Student: The target is a stress-response A/B barrel domain-containing protein: MIKMIITLNRRKGMTHEEFTDYQRNVHRPLLMSIPEAKQYIRRFVVSYPVPAPRYPEPAYDSVVEAWFDSMADLEALFFSENFLKIVDPDHENFIDLSTFGRIICEEDVVIDGE

The starting antibody Fv is: VH: QVQLVQSGAEVKKPGASVKVSCKASGYTLSAYYINWMRQAPGQGLEWMGWIDGDDGETTYADKFQGRVTFTLDTSISTAYMELSRLRSDDTAVYYCAREPKFMWFNWGFKIWGQGTLVTVSS VL: DVVMTQSPLSLPVTLGQPASISCRSSQSLLDKYFRNALHWYLQKPGQSPQLLIYEASIRRSGVPDRFSGSGSGTDFTLKISRVEAEDVGVYYCMQNLDGLVTFGQGTKLEIK

Folding the sequences together gives this model.
């Protein structure tokens, strides 16, 4: 089991609210519309910052977490024709592509909340 | 199944031009850079440049600047490389390769054409 | 211009033994996201090059796990833990930092 974490910031000219609306209502359904997403993604979570009194403004507009059984399954999704032609081109409509972060990692589950 | 299919072998005389095609079956070019390489007999790979499949912006390696031109026909998902003022040392196998514009990974060149032999001889 | 230097240029190996190929760049290949813009290809006789490893260390899906890549910045290594007959060919490293591409000279792997 491997996990990918992607950190995202909104493109120039968007408010945070416009970005989160776009990701939630346009981009996320677009990703879920391709068969490879359901075939290869084991778990998929998008985190949107909430206001936190007395804390700095969040560094990201959203954080994406995706789980795969293997690097082969991750590659099968992200190199697929459907992802490259349908899903990936939509990223420029709401993401500042110069600012994303990427982490491929294994999890050490310390407390499992059952 | 993703393939890049190149045009057939060519024999040219010095001073002529050659135009090699590279067709992407079953999808658009807009998500990719199309890179061009060549390989002279018994020699290593040499990069010639790329064309942006979306807007046709080009970058040429310095060695080929002024002699090479990349173009697109997006209606048939085909990229072209034209090399002018051919010399005998332009004899090589010419390759196209797709480079995805996917920002989360640098994939390099996963998909290559089969190669096109261009022979320049008098 | 980034210069890519491979060593050795000729690599005879006994079947079943390990092999190691070095690639050195004239400048760091780390991009602004700390990814190495370094890739390894195998060209088998009479074929187009095929991608083995991307981003210095990530094995392409379907490539046997006896292939591994390592290194960062300027110094990179491709290792084959146990050479098989199908591994014969010419190995190239390639950099694509900043939209410009350079190949190493190639390393010809042969079974001796």

Tutor: Every structure and outcome here is a computed prediction, with no experiment behind it.

Student: Numbering sequentially along each chain, VH Trp107 in CDR-H3 rests against target Glu75, Phe78 and Phe79. Does W107M help or hurt?

Tutor: Neither, by prediction, so the starting design remains the incumbent. Methionine keeps target Glu75 and Phe79, while VH Phe105 picks up Phe78. The large indole ring seems dispensable.

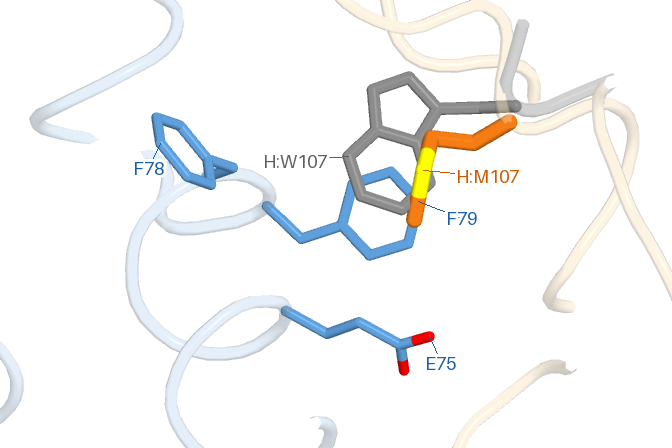
VH W107M is shown with the old side chain gray, the new one orange, and target Glu75, Phe78 and Phe79 blue. Here and below, any dashes link polar atoms that lie close in one sampled model; a bond that most other predictions lack is treated as absent in the text.

Student: VH Gly26 in CDR-H1 grazes target Glu81. Would G26K make binding worse or better?

Tutor: Neither, as modelled, and the incumbent stays. Lysine finds no lasting partner, which may explain the indifference despite some shuffling of CDR-H3 contacts.

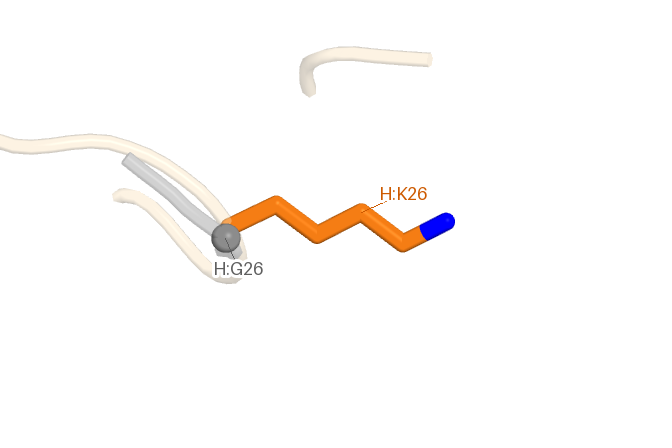
VH G26K is shown with the old binder laid onto the new pose.

Student: VH Trp104 in CDR-H3 contacts target Ile6, Phe78, His91 and Phe100, with a backbone hydrogen bond to Arg102. Is W104L deleterious?

Tutor: No, it is predicted to be advantageous, giving a new incumbent. Leucine keeps target Phe78, Phe100 and Arg102, trades Ile6 and His91 for Met4 and Phe83, and adds a backbone hydrogen bond to Asp88. VH Phe105 gains target Phe78, while VH Phe102 loses much of its packing. A smaller aliphatic group probably fits this hydrophobic patch more comfortably.

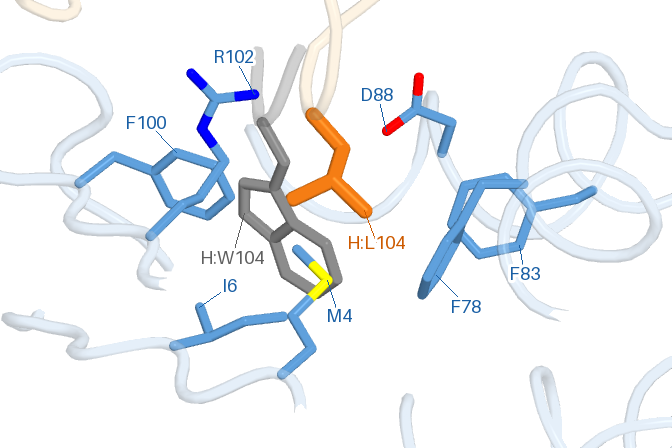
VH W104L is shown among target Met4, Ile6, Phe78, Phe83, Asp88, Phe100 and Arg102.

Student: That leaves VH Phe102 just brushing target Asp88. How does F102S change binding?

Tutor: It boosts predicted binding and is carried forward. Serine only skims target Leu84 and Asp88, but neighbouring VH Met103 gains target Glu92 and Leu97. Removing an underused ring may let the loop settle closer.

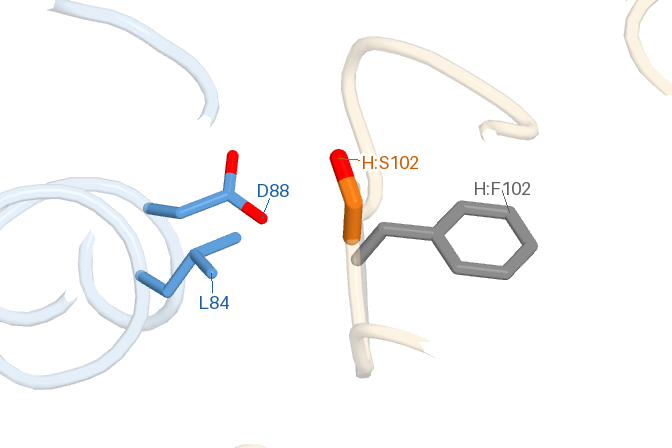
VH F102S is shown beside target Leu84 and Asp88.

Student: VH Pro100 in CDR-H3 lies against target Phe79 and Leu84, and VL Arg60 in CDR-L2 grazes target Glu75. Do VH P100L and VL R60N together help or hurt?

Tutor: They hurt badly in the prediction, and both are dropped. The new residues keep those contacts, but VH Tyr32 loses target Leu84, and VH Leu104 loses packing with target Met4 and Arg102 while gaining His91. Proline may brace the loop, or arginine's charge may suit the nearby glutamate; this round cannot separate the two.

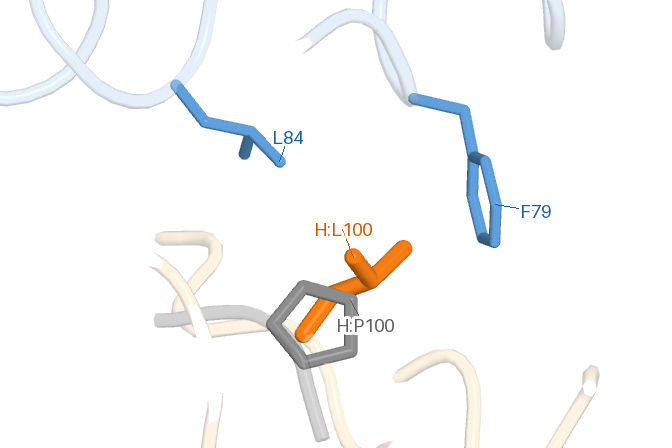
VH P100L is shown with target Phe79 and Leu84.

Student: In CDR-H3, VH Met103 touches target Asp88, Glu92 and Leu97, with a backbone hydrogen bond to Asp88. VH Lys110 forms a salt bridge with target Glu75 and touches Phe79. Would M103L with K110D make binding worse or better?

Tutor: Better, as computed, and both join the incumbent. Leucine preserves methionine's contacts, while aspartate has no stable target partner. VH Leu104 also loses target Met4, and VH Ile111 loses target Phe79. The contacts don't explain the gain, and neither mutation can be credited alone.

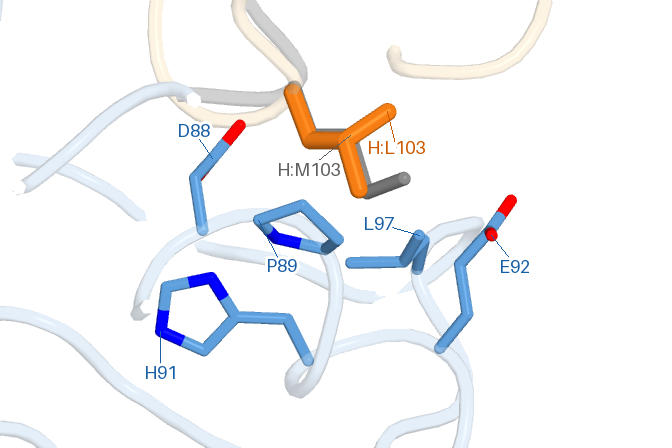
VH M103L is shown with target Asp88, Pro89, His91, Glu92 and Leu97.

Student: VH Phe105 in CDR-H3 nestles against target Met4, Phe78 and Ile104, while VL Phe34 in CDR-L1 skims target Ser98. Is VH F105V with VL F34L deleterious?

Tutor: Yes, the pair is predicted to be deleterious and is not kept. Valine only grazes target Arg102, and the VL leucine lightly meets target Ser98 and Arg102. Although VH Leu104 regains target Met4, valine is probably too short to fill the ring's place. The VL mutation could also contribute.

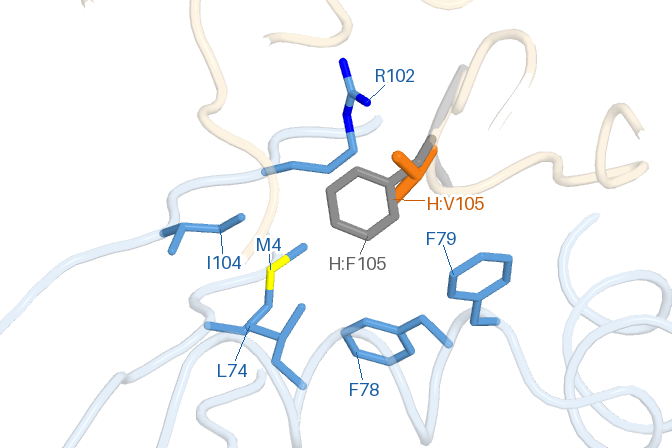
VH F105V is shown with target Met4, Leu74, Phe78, Phe79, Arg102 and Ile104.

Student: VL Ser61 in CDR-L2 sits against target Met71 and Ala72, with backbone and side-chain hydrogen bonds to Glu75. What does S61D do to binding?

Tutor: It sharply erodes predicted binding, so serine stays. Aspartate retains target Ala72 and the backbone bond, but loses Met71 and the side-chain bond to Glu75. Replacing a hydroxyl donor with a negative charge beside that glutamate probably causes repulsion.

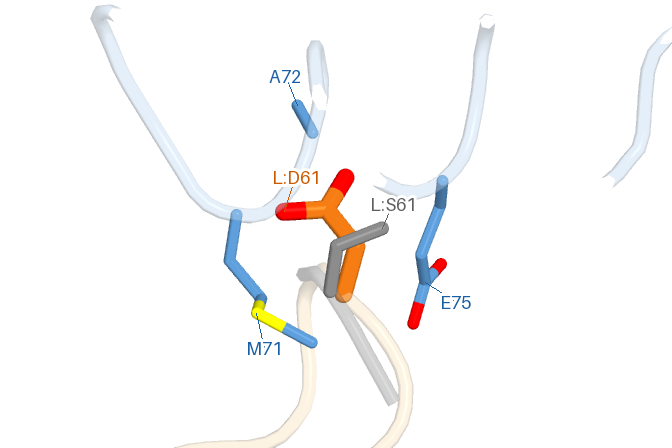
VL S61D is shown beside target Met71, Ala72 and Glu75.

Student: VH Tyr32 in CDR-H1 leans on target Leu84. Does Y32A help or hurt?

Tutor: Neither, by prediction, so the incumbent stands. Alanine makes no persistent contact, but VH Tyr27 and Thr28 now reach target Glu81, perhaps compensating.

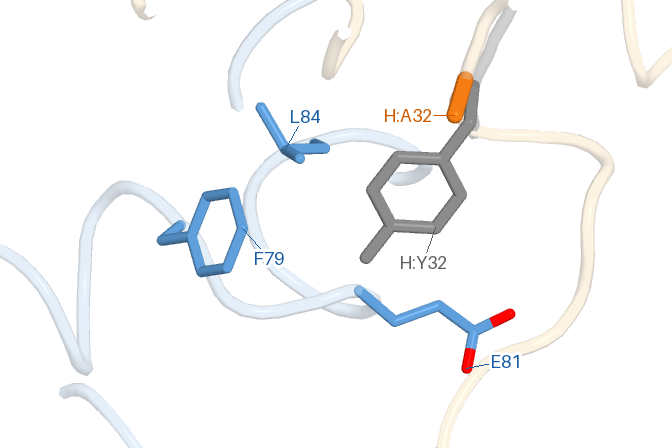
VH Y32A is shown with target Phe79, Glu81 and Leu84.

Student: VL Tyr54, a framework residue, hydrogen-bonds to target Glu75. Would Y54D make binding worse or better?

Tutor: Worse, as modelled, and tyrosine is retained. Aspartate loses hold of the target, and VH Trp107 loses target Glu75, though VL Arg60 now lies against target Glu75 and Phe79. Again, the likely cost is trading a hydrogen-bond donor for an acid near a glutamate.

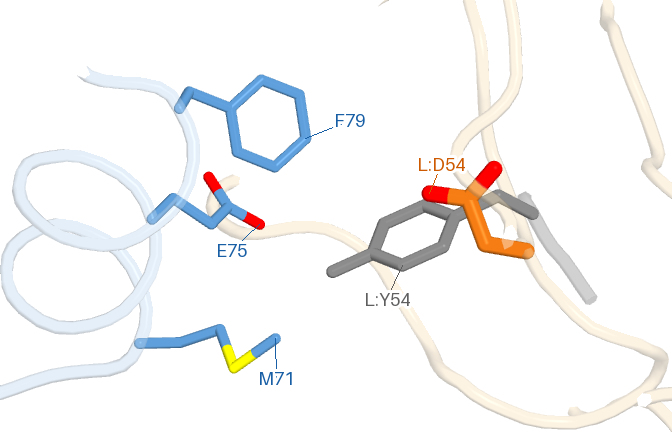
VL Y54D is shown with target Met71, Glu75 and Phe79.

Student: VL Lys32 in CDR-L1 has only a glancing contact with target Ser98. Is K32H deleterious?

Tutor: No, it is predicted to be neutral, and the incumbent is unchanged. Histidine meets that serine just as lightly, suggesting a peripheral position.

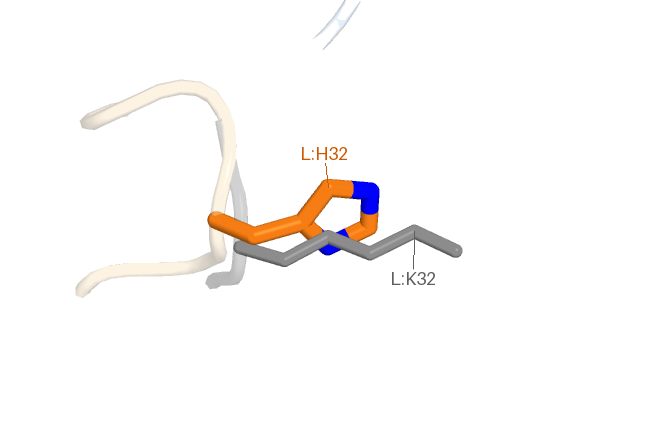
VL K32H is shown in close-up.

Student: VH Trp107 now rests against target Glu75 and Phe79. How does W107P change binding?

Tutor: It boosts computed binding and enters the incumbent. Proline keeps only target Phe79, but VL Tyr54 closes against target Glu75, and VH Tyr32 gains a hydrogen bond to the backbone of target Glu81. Since methionine is neutral here, proline's rigidity may matter more than simply shedding bulk, though the two mutations have different backgrounds.

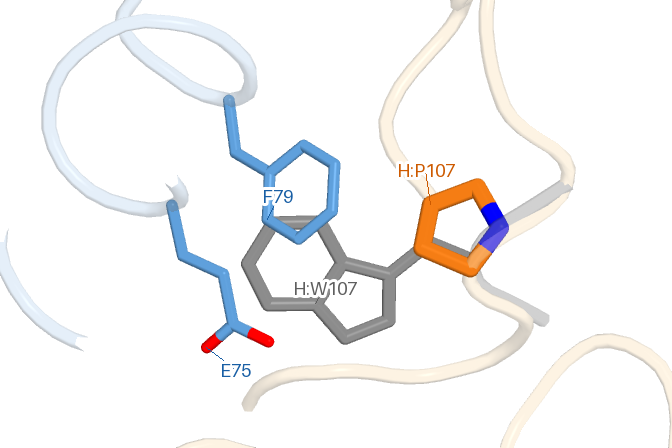
VH W107P is shown beside target Glu75 and Phe79.

Student: VH Tyr32 now hydrogen-bonds to the backbone of target Phe79 and Glu81, and touches Glu81 and Leu84. VH Leu104 contacts target Phe78, Phe83, His91 and Phe100, with a backbone bond to Arg102. Do Y32F and L104I together help or hurt?

Tutor: Neither, in the prediction, so they are not adopted. Isoleucine reproduces leucine's contacts. Phenylalanine keeps only target Leu84, and VH Ser30 loses its hydrogen bond to target Glu81. Those polar contacts seem to add little, unless the mutations offset each other.

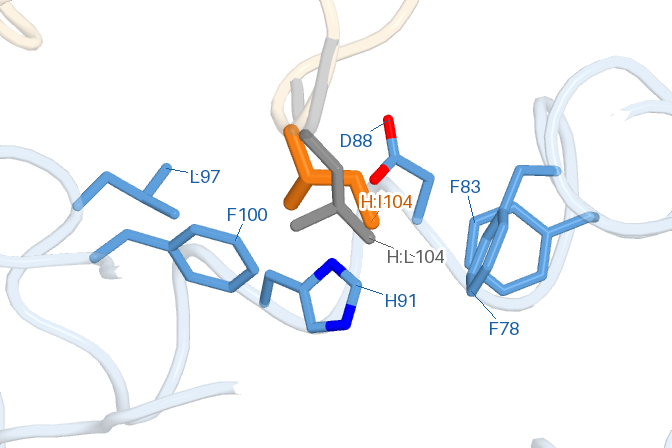
VH L104I is shown among target Phe78, Phe83, Asp88, His91, Leu97 and Phe100.

Student: VL Lys32 still just brushes target Ser98. Would K32Q make binding worse or better?

Tutor: Neither, as modelled, and lysine stays. Glutamine makes the same faint contact, so, as with histidine, charge and shape appear to matter little here.

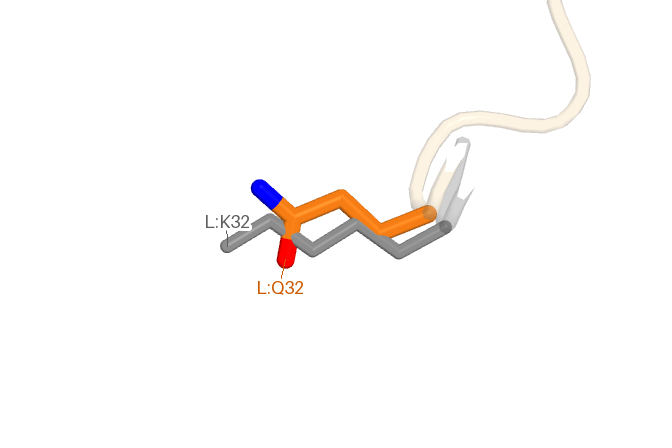
VL K32Q is shown in close-up.

Student: Which design comes out best overall?

Tutor: The incumbent carrying VH F102S, M103L, W104L, W107P and K110D, with VL unchanged. It ranks far above the start in the predictions, with a confidently modelled interface. Its sequence is: VH: QVQLVQSGAEVKKPGASVKVSCKASGYTLSAYYINWMRQAPGQGLEWMGWIDGDDGETTYADKFQGRVTFTLDTSISTAYMELSRLRSDDTAVYYCAREPKSLLFNPGFDIWGQGTLVTVSS VL: DVVMTQSPLSLPVTLGQPASISCRSSQSLLDKYFRNALHWYLQKPGQSPQLLIYEASIRRSGVPDRFSGSGSGTDFTLKISRVEAEDVGVYYCMQNLDGLVTFGQGTKLEIK

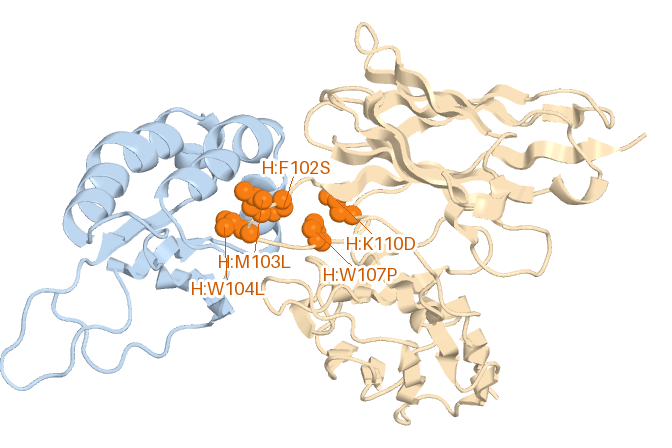
The whole final complex is shown with the target pale blue, the binder pale orange, and side chains that differ from the start as orange spheres.

Student: What does this target want from a binder?

Tutor: The predictions favor a hydrophobic CDR-H3 without excess bulk. VH position 104 suits leucine, and apparently isoleucine, against target Phe78, Phe83, His91 and Phe100. VH Phe105 lays a ring across target Met4 and Phe78, while VH Leu103 reaches target Leu97 and makes a backbone bond to Asp88. A small residue suits VH position 102, and prolines at VH 100 and 107 meet target Phe79.

They also favor complementing the target's charges. VL Tyr54 and Ser61 donate hydrogen bonds to target Glu75, VL Arg60 forms a salt bridge with it, and VL Glu55 pairs with target Arg102. VH positions 26 and 32 and VL position 32 look tolerant.

The clearest thing they disfavor is an acid at VL 54 or 61. Shrinking VH Phe105 or replacing VH Pro100 or VL Arg60 also looks risky, though that evidence comes only from paired mutations.